Biochemist: Which surface of the target does this nanobody cover? The target is an OmdA domain containing protein from Actinomycetes, possibly just one domain of it.

Target: MDPIDGEPVLDLPSREQFDDWLEAQPAQSRAVWIRTAKKSSALESVTEDEMVDVGLCHGWISAVRRRCDDDTYLQRYTRRRPRSRWSRINIAKVEDLTARGLMRPGGRAEVDSAKADGRWDNPWT

Starting nanobody: QLQLVESGGGLVQAGGSMRLSCAASRNIANYSKGWHRQAPGKQRELVAKINRGSTDYADSVKGRFTISRDNTKNTVYLQMNSLKVEDTAVYYCAAGDPRVFTVYWGQGTQVTVSS

Co-folded model of the target and the binder:
Amino acid sequence: MDPIDGEPVLDLPSREQFDDWLEAQPAQSRAVWIRTAKKSSALESVTEDEMVDVGLCHGWISAVRRRCDDDTYLQRYTRRRPRSRWSRINIAKVEDLTARGLMRPGGRAEVDSAKADGRWDNPWT
Amino acid sequence: QLQLVESGGGLVQAGGSMRLSCAASRNIANYSKGWHRQAPGKQRELVAKINRGSTDYADSVKGRFTISRDNTKNTVYLQMNSLKVEDTAVYYCAAGDPRVFTVYWGQGTQVTVSS
Repeated sequence: MDPIDGEPVLDLPSREQFDDWLEAQPAQSRAVWIRTAKKSSALESVTEDEMVDVGLCHGWISAVRRRCDDDTYLQRYTRRRPRSRWSRINIAKVEDLTARGLMRPGGRAEVDSAKADGRWDNPWT
Repeated sequence: QLQLVESGGGLVQAGGSMRLSCAASRNIANYSKGWHRQAPGKQRELVAKINRGSTDYADSVKGRFTISRDNTKNTVYLQMNSLKVEDTAVYYCAAGDPRVFTVYWGQGTQVTVSS
């Protein structure tokens, strides 16, 4: 699928492919659109829960969602911005991902930054 | 082109059971497979889906319907138990190829549940 405003659009069958794509991204790469199968569709893709987990591992977070077609929607993922807030839900997910050994350097750097400036201890919901 | 043909529909009394079958014209082992239904005046909705051993069901059919497959026969089944009048619909077989993000549909089979 053609880029949207210069941002790539990906068709990802699984979480491993999202994980690989994020690991390969240079610092200048800041946003991506993932064409995602709706729950009501017979089609399968990387799931919303998988994308959230993989994003947290690399320091990326879900953003806006857009319509695509009868079977899919477009979910935007972006790198966390400096001093972005952390929800209690995402903190809990990171704690689980850390215990499972899945956190990557990009995600750890975002967690370390949030701990250093107090955001980790002052979450929002 | 993948073709899907449903069979097994018809008239059944409420509380009864029915088994739907969907024969594929070629191998669909790597496809996600599912059943959808459309009742008069309503949008088509997912009933059951199976992919790589994982199953998912609409809340309205959980515990009553079971999706299964036989990869050697390229066939998908829907076992429907404890049928209700509300289950009356045209049932469609669907297969999704995740490599090209394409969904294939059968022509549908009517299921009518009488009180």

Structural biologist: Mainly the target loop from Ser40 to Ser45, along with Asp11, Arg35, Asp71 and Thr72. Numbering runs sequentially along each chain, without an antibody scheme. All the structures and binding effects here are computed, and none is measured.

Biochemist: What happens with arginine in place of Gly53 in the binder's CDR2 and lysine in place of Val100 in CDR3?

Structural biologist: Neither original residue has a steady target contact. Predicted affinity is higher, so this mutant becomes the parent sequence, the basis for further mutations and comparisons. Arg53 forms salt bridges with target Glu44 and Glu50, and binder Lys49 gains a hydrogen bond to the backbone of target Lys39. Lys100 finds no lasting partner, so charge pairing by Arg53 is the likelier cause, though the mutations come together.

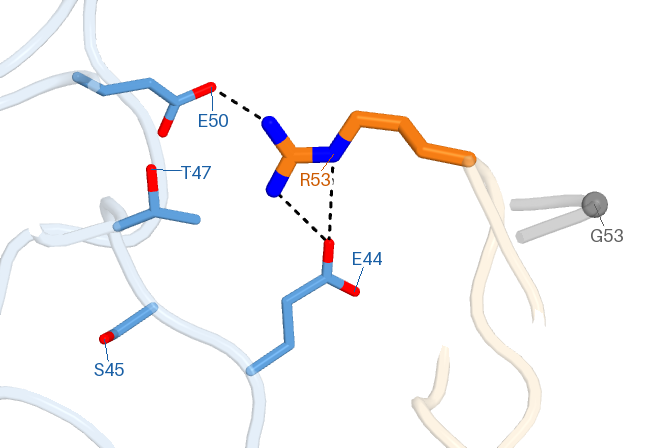
Arginine in place of Gly53 near target Glu44 and Glu50, with the old binder overlaid on the new pose, the old side chain gray, the new orange and target residues blue. In every panel, a dashed line is a polar contact in that particular model; the discussion ignores those that don't recur across predictions.

Biochemist: And tyrosine in place of Gly96 with leucine in place of Thr102?

Structural biologist: Both CDR3 residues graze target Leu43, and Gly96 also grazes Ala42. Predicted affinity is much lower. The binder cannot be placed reliably, so new contacts are unknown. A ring may not fit where glycine lies against the loop, but the leucine could contribute.

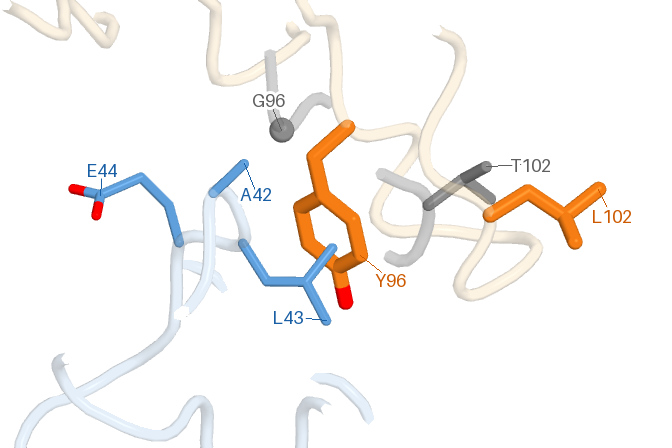
Tyrosine in place of Gly96 and leucine in place of Thr102, beside target Ala42 and Leu43.

Biochemist: What about threonine in place of Ser32 and phenylalanine in place of Arg52?

Structural biologist: Ser32, in CDR1, hydrogen-bonds to the backbone of target Ala42, while Arg52, in CDR2, has no steady contact. The mutant has lower predicted affinity. Thr32 lies against Ala42 and Glu44 and bonds to Glu44, but the Ala42 backbone bond disappears, as does binder Lys49's packing there. The added methyl group may disturb a close fit, although Phe52 could also matter.

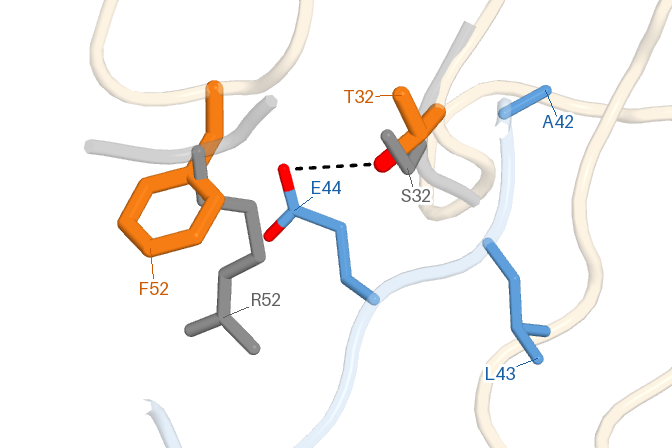
Threonine in place of Ser32 and phenylalanine in place of Arg52, with target Ala42 and Glu44.

Biochemist: How about tyrosine in place of Asn51 with tryptophan in place of Gly96?

Structural biologist: Asn51, in CDR2, rests against target Glu44, and Gly96 skims Ala42 and Leu43. Predicted affinity comes out far lower, with no dependable binding position. Both mutants with a ring at position 96 fare badly, suggesting crowding, though neither isolates it.

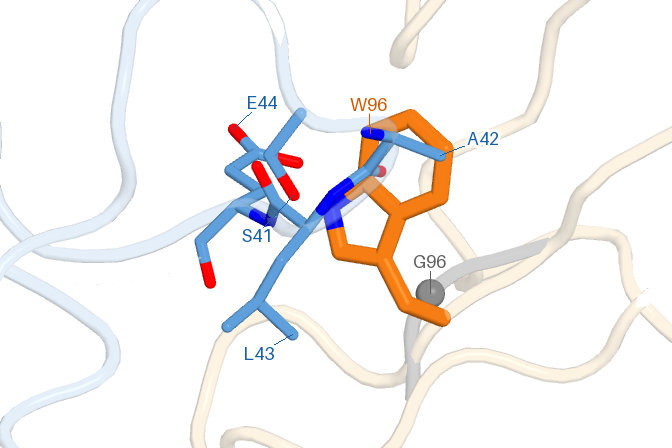
Tryptophan in place of Gly96, overlaid on the parent's pose near target Ala42 and Leu43.

Biochemist: And asparagine in place of Ser32 with alanine in place of Asp56?

Structural biologist: Ser32 bonds to the target backbone at Ala42, whereas Asp56, in CDR2, has no regular partner. This pair gives much lower predicted affinity and an uncertain complex. As with threonine, a larger side chain may not suit position 32, but I cannot exclude the alanine.

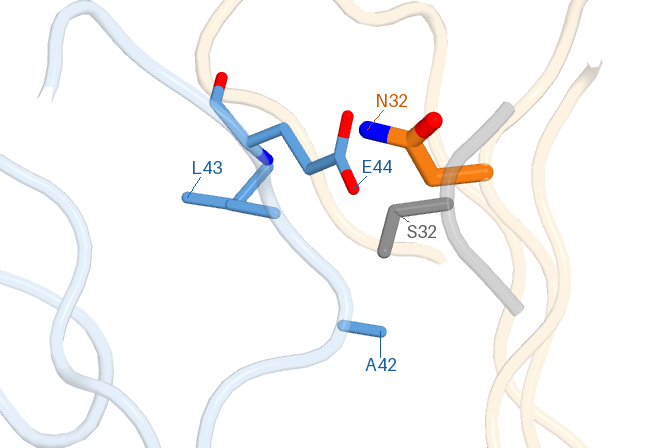
Asparagine in place of Ser32, near target Ala42, Leu43 and Glu44.

Biochemist: What does valine in place of Phe101 do?

Structural biologist: That CDR3 ring nestles among target Asp11, Leu12, Arg35, Leu43 and Ser45. Predicted affinity is far lower, and no convincing arrangement emerges. Valine is probably too short to span these separate stretches of the target.

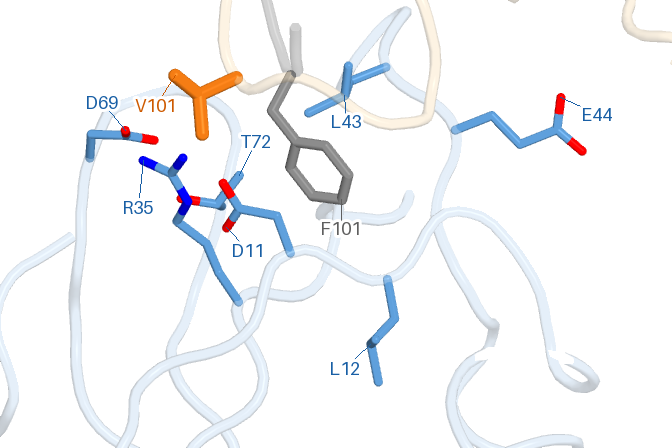
Valine in place of Phe101, overlaid on the parent's pose among target Leu12, Arg35 and Leu43.

Biochemist: And leucine in place of Phe101?

Structural biologist: The same ring contacts are at stake, and predicted affinity is again much lower, without a reliable placement. Leucine is hydrophobic and longer than valine, so the site seems to need phenylalanine's size or flat face too.

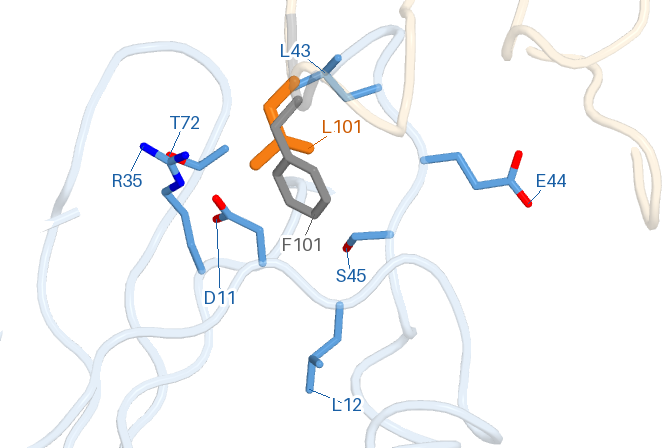
Leucine in place of Phe101, among target Leu12, Arg35 and Leu43.

Biochemist: What about valine in place of Arg53 with proline in place of Arg99?

Structural biologist: Arg53 pairs with target Glu44 and Glu50, while Arg99, in CDR3, makes no lasting contact. The result is far lower predicted affinity and an unresolved interface. Valine cannot form those salt bridges, and proline may also distort CDR3.

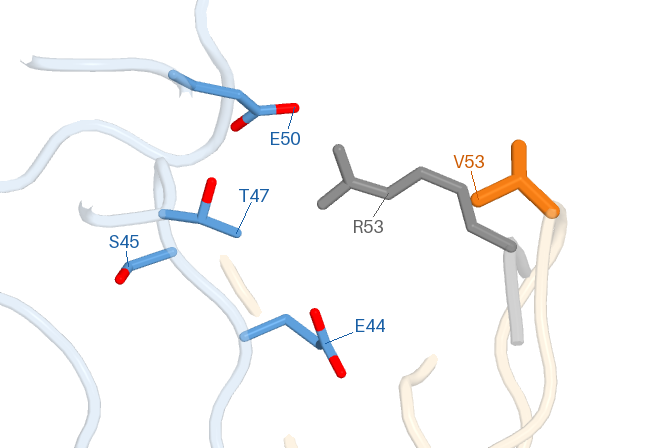
Valine in place of Arg53, near target Glu44 and Glu50.

Biochemist: And glutamine in place of Asp97 with tyrosine in place of Phe101?

Structural biologist: Asp97, in CDR3, brushes target Leu43, part of the patch that Phe101 covers. Predicted affinity is much lower, and the binder's position is unclear. Tyrosine's hydroxyl may be hard to accommodate, or losing Asp97 may reshape the loop.

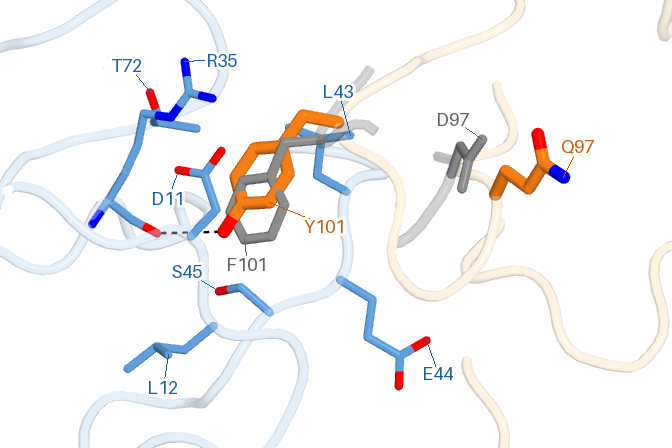
Tyrosine in place of Phe101 and glutamine in place of Asp97, with target Asp11, Arg35 and Leu43.

Biochemist: How does tryptophan in place of Lys49 fare with tyrosine in place of Val103?

Structural biologist: Lys49, in CDR2, bonds to the backbone of target Lys39 and Ser41 and touches Ala42. Val103, in CDR3, sits against target Leu43 and Asp71. Predicted affinity ends up far lower, with no trustworthy complex. Tryptophan lacks the amino group that suits backbone carbonyls, and either ring could crowd the interface.

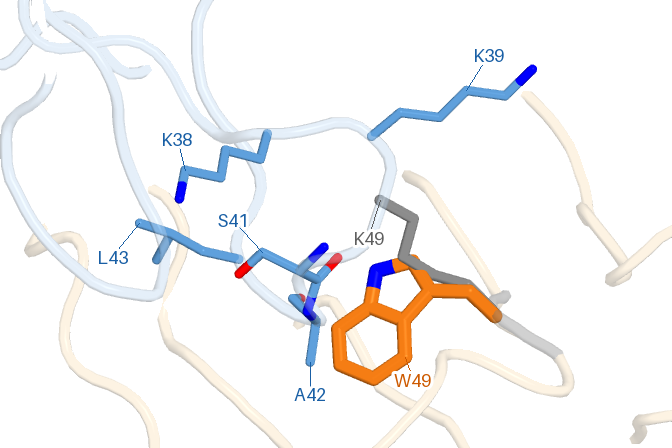
Tryptophan in place of Lys49, overlaid on the parent's pose near target Lys39 and Ser41.

Biochemist: And phenylalanine in place of Lys49 with asparagine in place of Asp97?

Structural biologist: Lys49 makes those backbone bonds, and Asp97 lightly contacts target Leu43. Here too predicted affinity is much lower and the placement uncertain. Phenylalanine's side chain cannot donate hydrogen bonds, which fits a need for lysine, although both Lys49 mutants carry a second mutation.

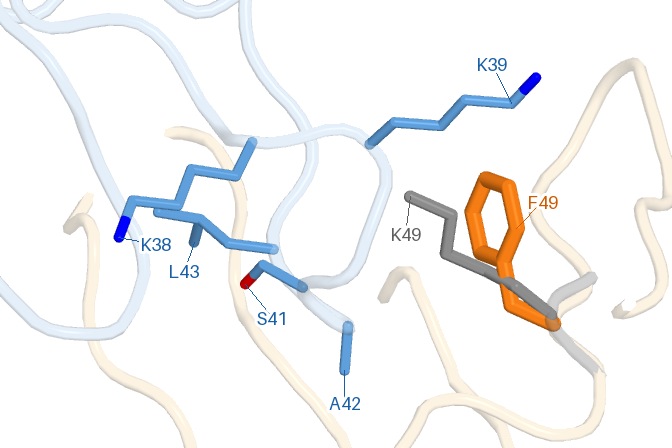
Phenylalanine in place of Lys49, overlaid on the parent's pose near target Lys39 and Ser41.

Biochemist: What about phenylalanine in place of Pro98?

Structural biologist: This CDR3 proline only skims target Pro13 and Glu44. Predicted affinity is far lower, with no settled binding mode. Such light contacts do not explain it; perhaps proline shapes the loop, or the ring has no room.

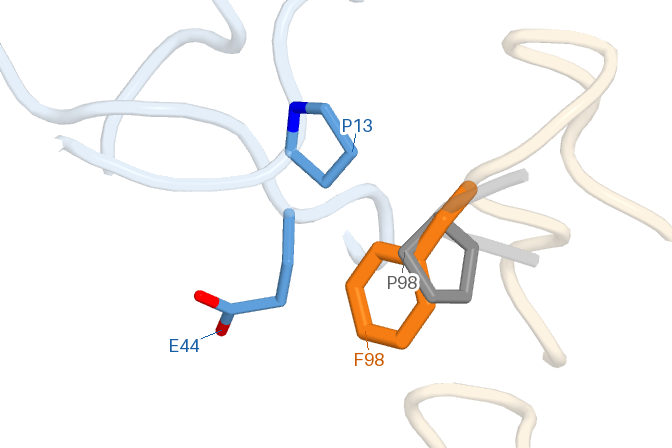
Phenylalanine in place of Pro98, beside target Pro13 and Glu44.

Biochemist: And glycine in place of Ser54 with proline in place of Asp56?

Structural biologist: Neither CDR2 residue touches the target consistently. Predicted affinity is higher, and both mutations join the parent sequence. The new residues make no steady contact either, but Arg53 now bonds to the backbone of target Ser45 and lies against Thr47, while Lys49 loses its packing with Ala42. The pair may bend CDR2 so that Arg53 sits better.

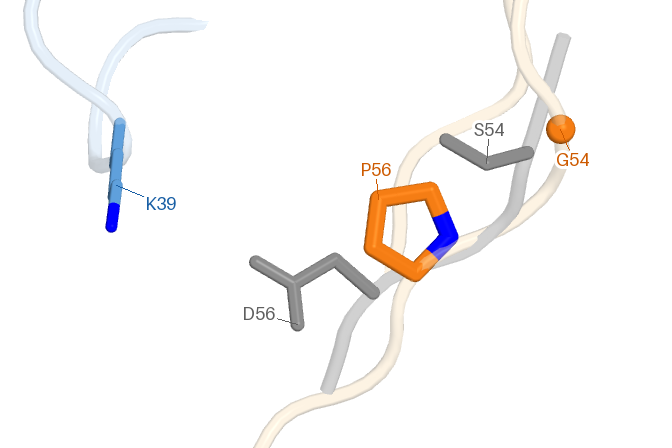
Glycine in place of Ser54 and proline in place of Asp56, with target Lys39.

Biochemist: What does serine in place of Arg52 do?

Structural biologist: In this parent sequence, Arg52 grazes target Pro13 and Ser14. The mutation gives higher predicted affinity and is carried forward. Ser52 hydrogen-bonds to target Glu44 through both backbone and side chain. Binder Ser32 gains a bond to Glu44's backbone, and Arg53 packs against that residue. A small polar side chain apparently lets the binder close around the glutamate.

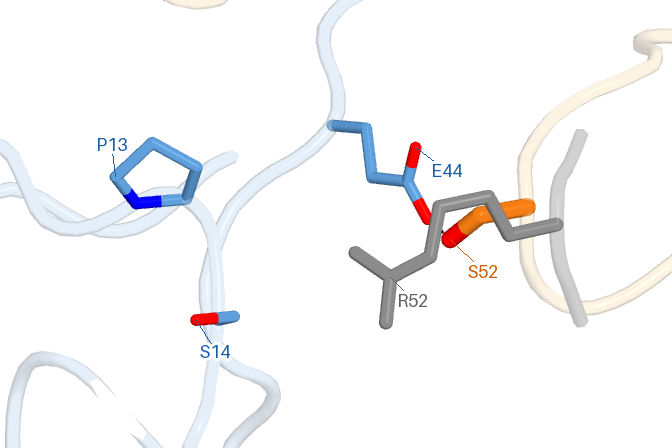
Serine in place of Arg52, near target Pro13, Ser14 and Glu44.

Biochemist: And valine in place of Ala94?

Structural biologist: Ala94, at the base of CDR3, just reaches target Ala42. Predicted affinity is lower. Val94 packs against Ala42, but the binder's framework His36 stops doing so, and Ser32 loses its bond to the backbone of target Glu44. The extra bulk seems to displace useful contacts.

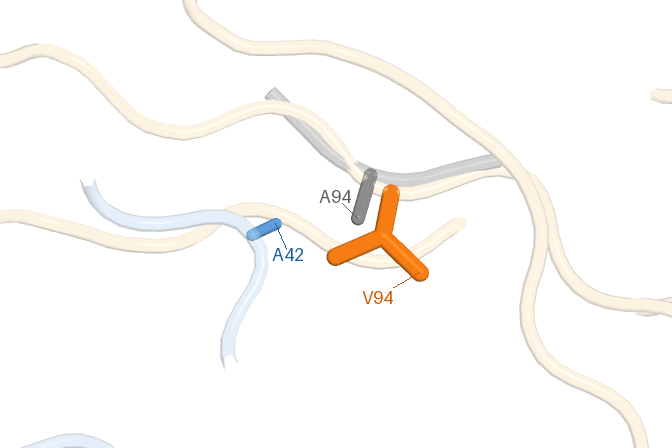
Valine in place of Ala94, beside target Ala42.

Biochemist: What about tyrosine in place of Val103 by itself?

Structural biologist: Val103 rests against target Leu43 and Asp71. With tyrosine, predicted affinity is much lower. Tyr103 keeps those contacts, reaches Ala42 and bonds to Asp71, and binder Ser32 and Lys49 gain interactions with target Glu44. However, Ser32 loses both bonds to the target backbone, and His36 loses its bond to the backbone of Ser40. The ring probably shifts the binder along the loop, costing more than it adds.

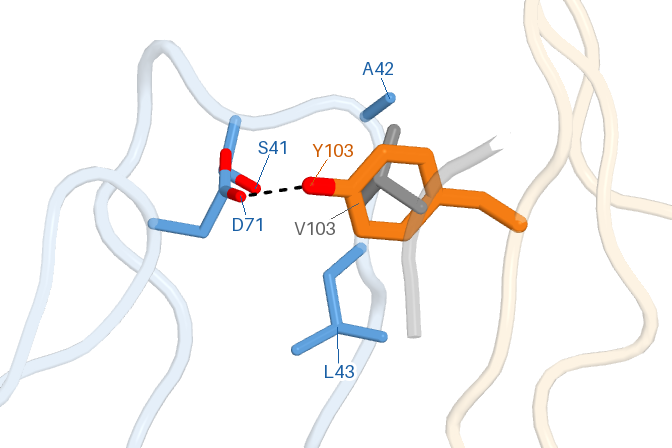
Tyrosine in place of Val103, near target Ala42, Leu43 and Asp71.

Biochemist: And valine in place of Arg53 by itself?

Structural biologist: Arg53 bridges target Glu44 and Glu50, bonds to Ser45's backbone and lies against Glu44 and Thr47. Predicted affinity is far lower. Val53 hardly reaches Glu44, Ser32 loses its bond to that residue's backbone, and Phe101 trades target Leu12 for Thr72. This isolates the arginine's importance, which likely comes from its reach and positive charge.

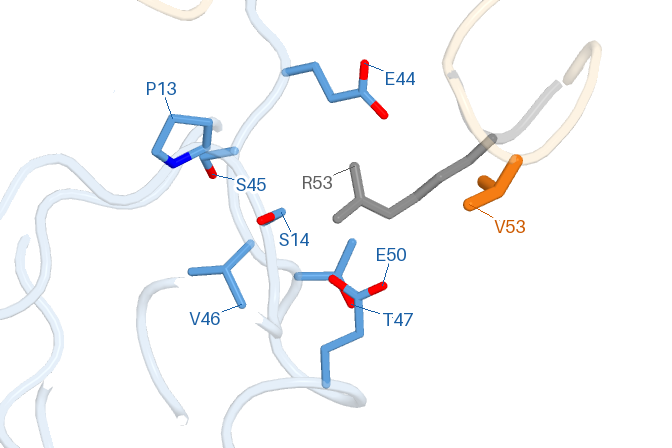
Valine in place of Arg53, with target Glu44, Ser45, Thr47 and Glu50.

Biochemist: How about serine in place of Asn51 with threonine in place of Pro98?

Structural biologist: Asn51 leans on target Glu44, and Pro98 brushes Pro13. This mutant's predicted affinity is lower. Both new residues touch and hydrogen-bond to Glu44, Thr98 packs against Pro13, and binder Lys49 and Phe101 gain contacts. Yet Ser32 and Ser52 each lose a bond to Glu44, and Lys49 loses its bond to target Lys39. The lost bonds, all involving backbone, may be worth more, though neither mutation can be singled out.

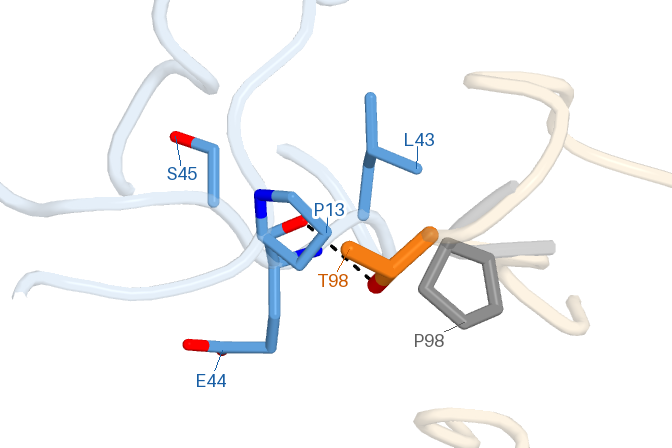
Threonine in place of Pro98, near target Pro13 and Glu44.

Biochemist: Which sequence ranks best overall?

Structural biologist: The one carrying Ser52, Arg53, Gly54, Pro56 and Lys100. Its predicted affinity is far higher than the starting nanobody's, and its interface is modelled with confidence.

Its sequence is: QLQLVESGGGLVQAGGSMRLSCAASRNIANYSKGWHRQAPGKQRELVAKINSRGTPYADSVKGRFTISRDNTKNTVYLQMNSLKVEDTAVYYCAAGDPRKFTVYWGQGTQVTVSS

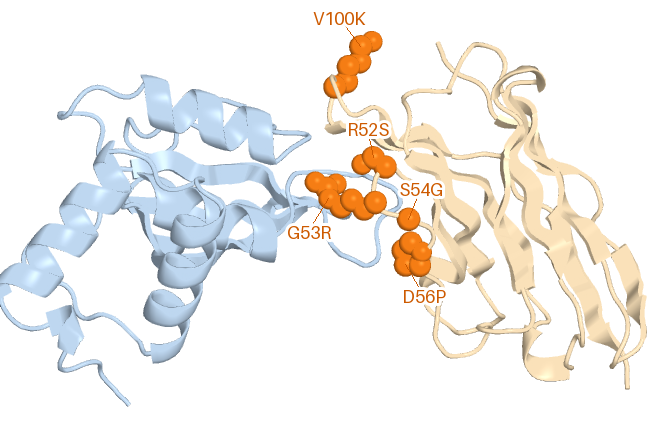
The whole final complex, with the target pale blue, the binder pale orange and side chains that differ from the start as orange spheres.

Biochemist: So what does this target want from a binder?

Structural biologist: The predictions favor hydrogen bonds to the backbone of the target's Lys39 to Ser45 loop, supplied by binder Ser32, His36, Lys49 and Arg53. Around target Glu44, they favor a small polar residue at binder position 52 and a long, positive one at 53 that also reaches Glu50, with Gly54 and Pro56 together nearby. For packing, they prefer phenylalanine at 101 and compact valine at 103, both against target Leu43.

They disfavor added bulk at 94 or 103 and replacing Pro98 or Phe101. Less certainly, since the mutations are paired, they disfavor larger residues at 32 and rings at 49 or 96. Above all, they favor keeping the bonds to the target's backbone over adding contacts at their expense.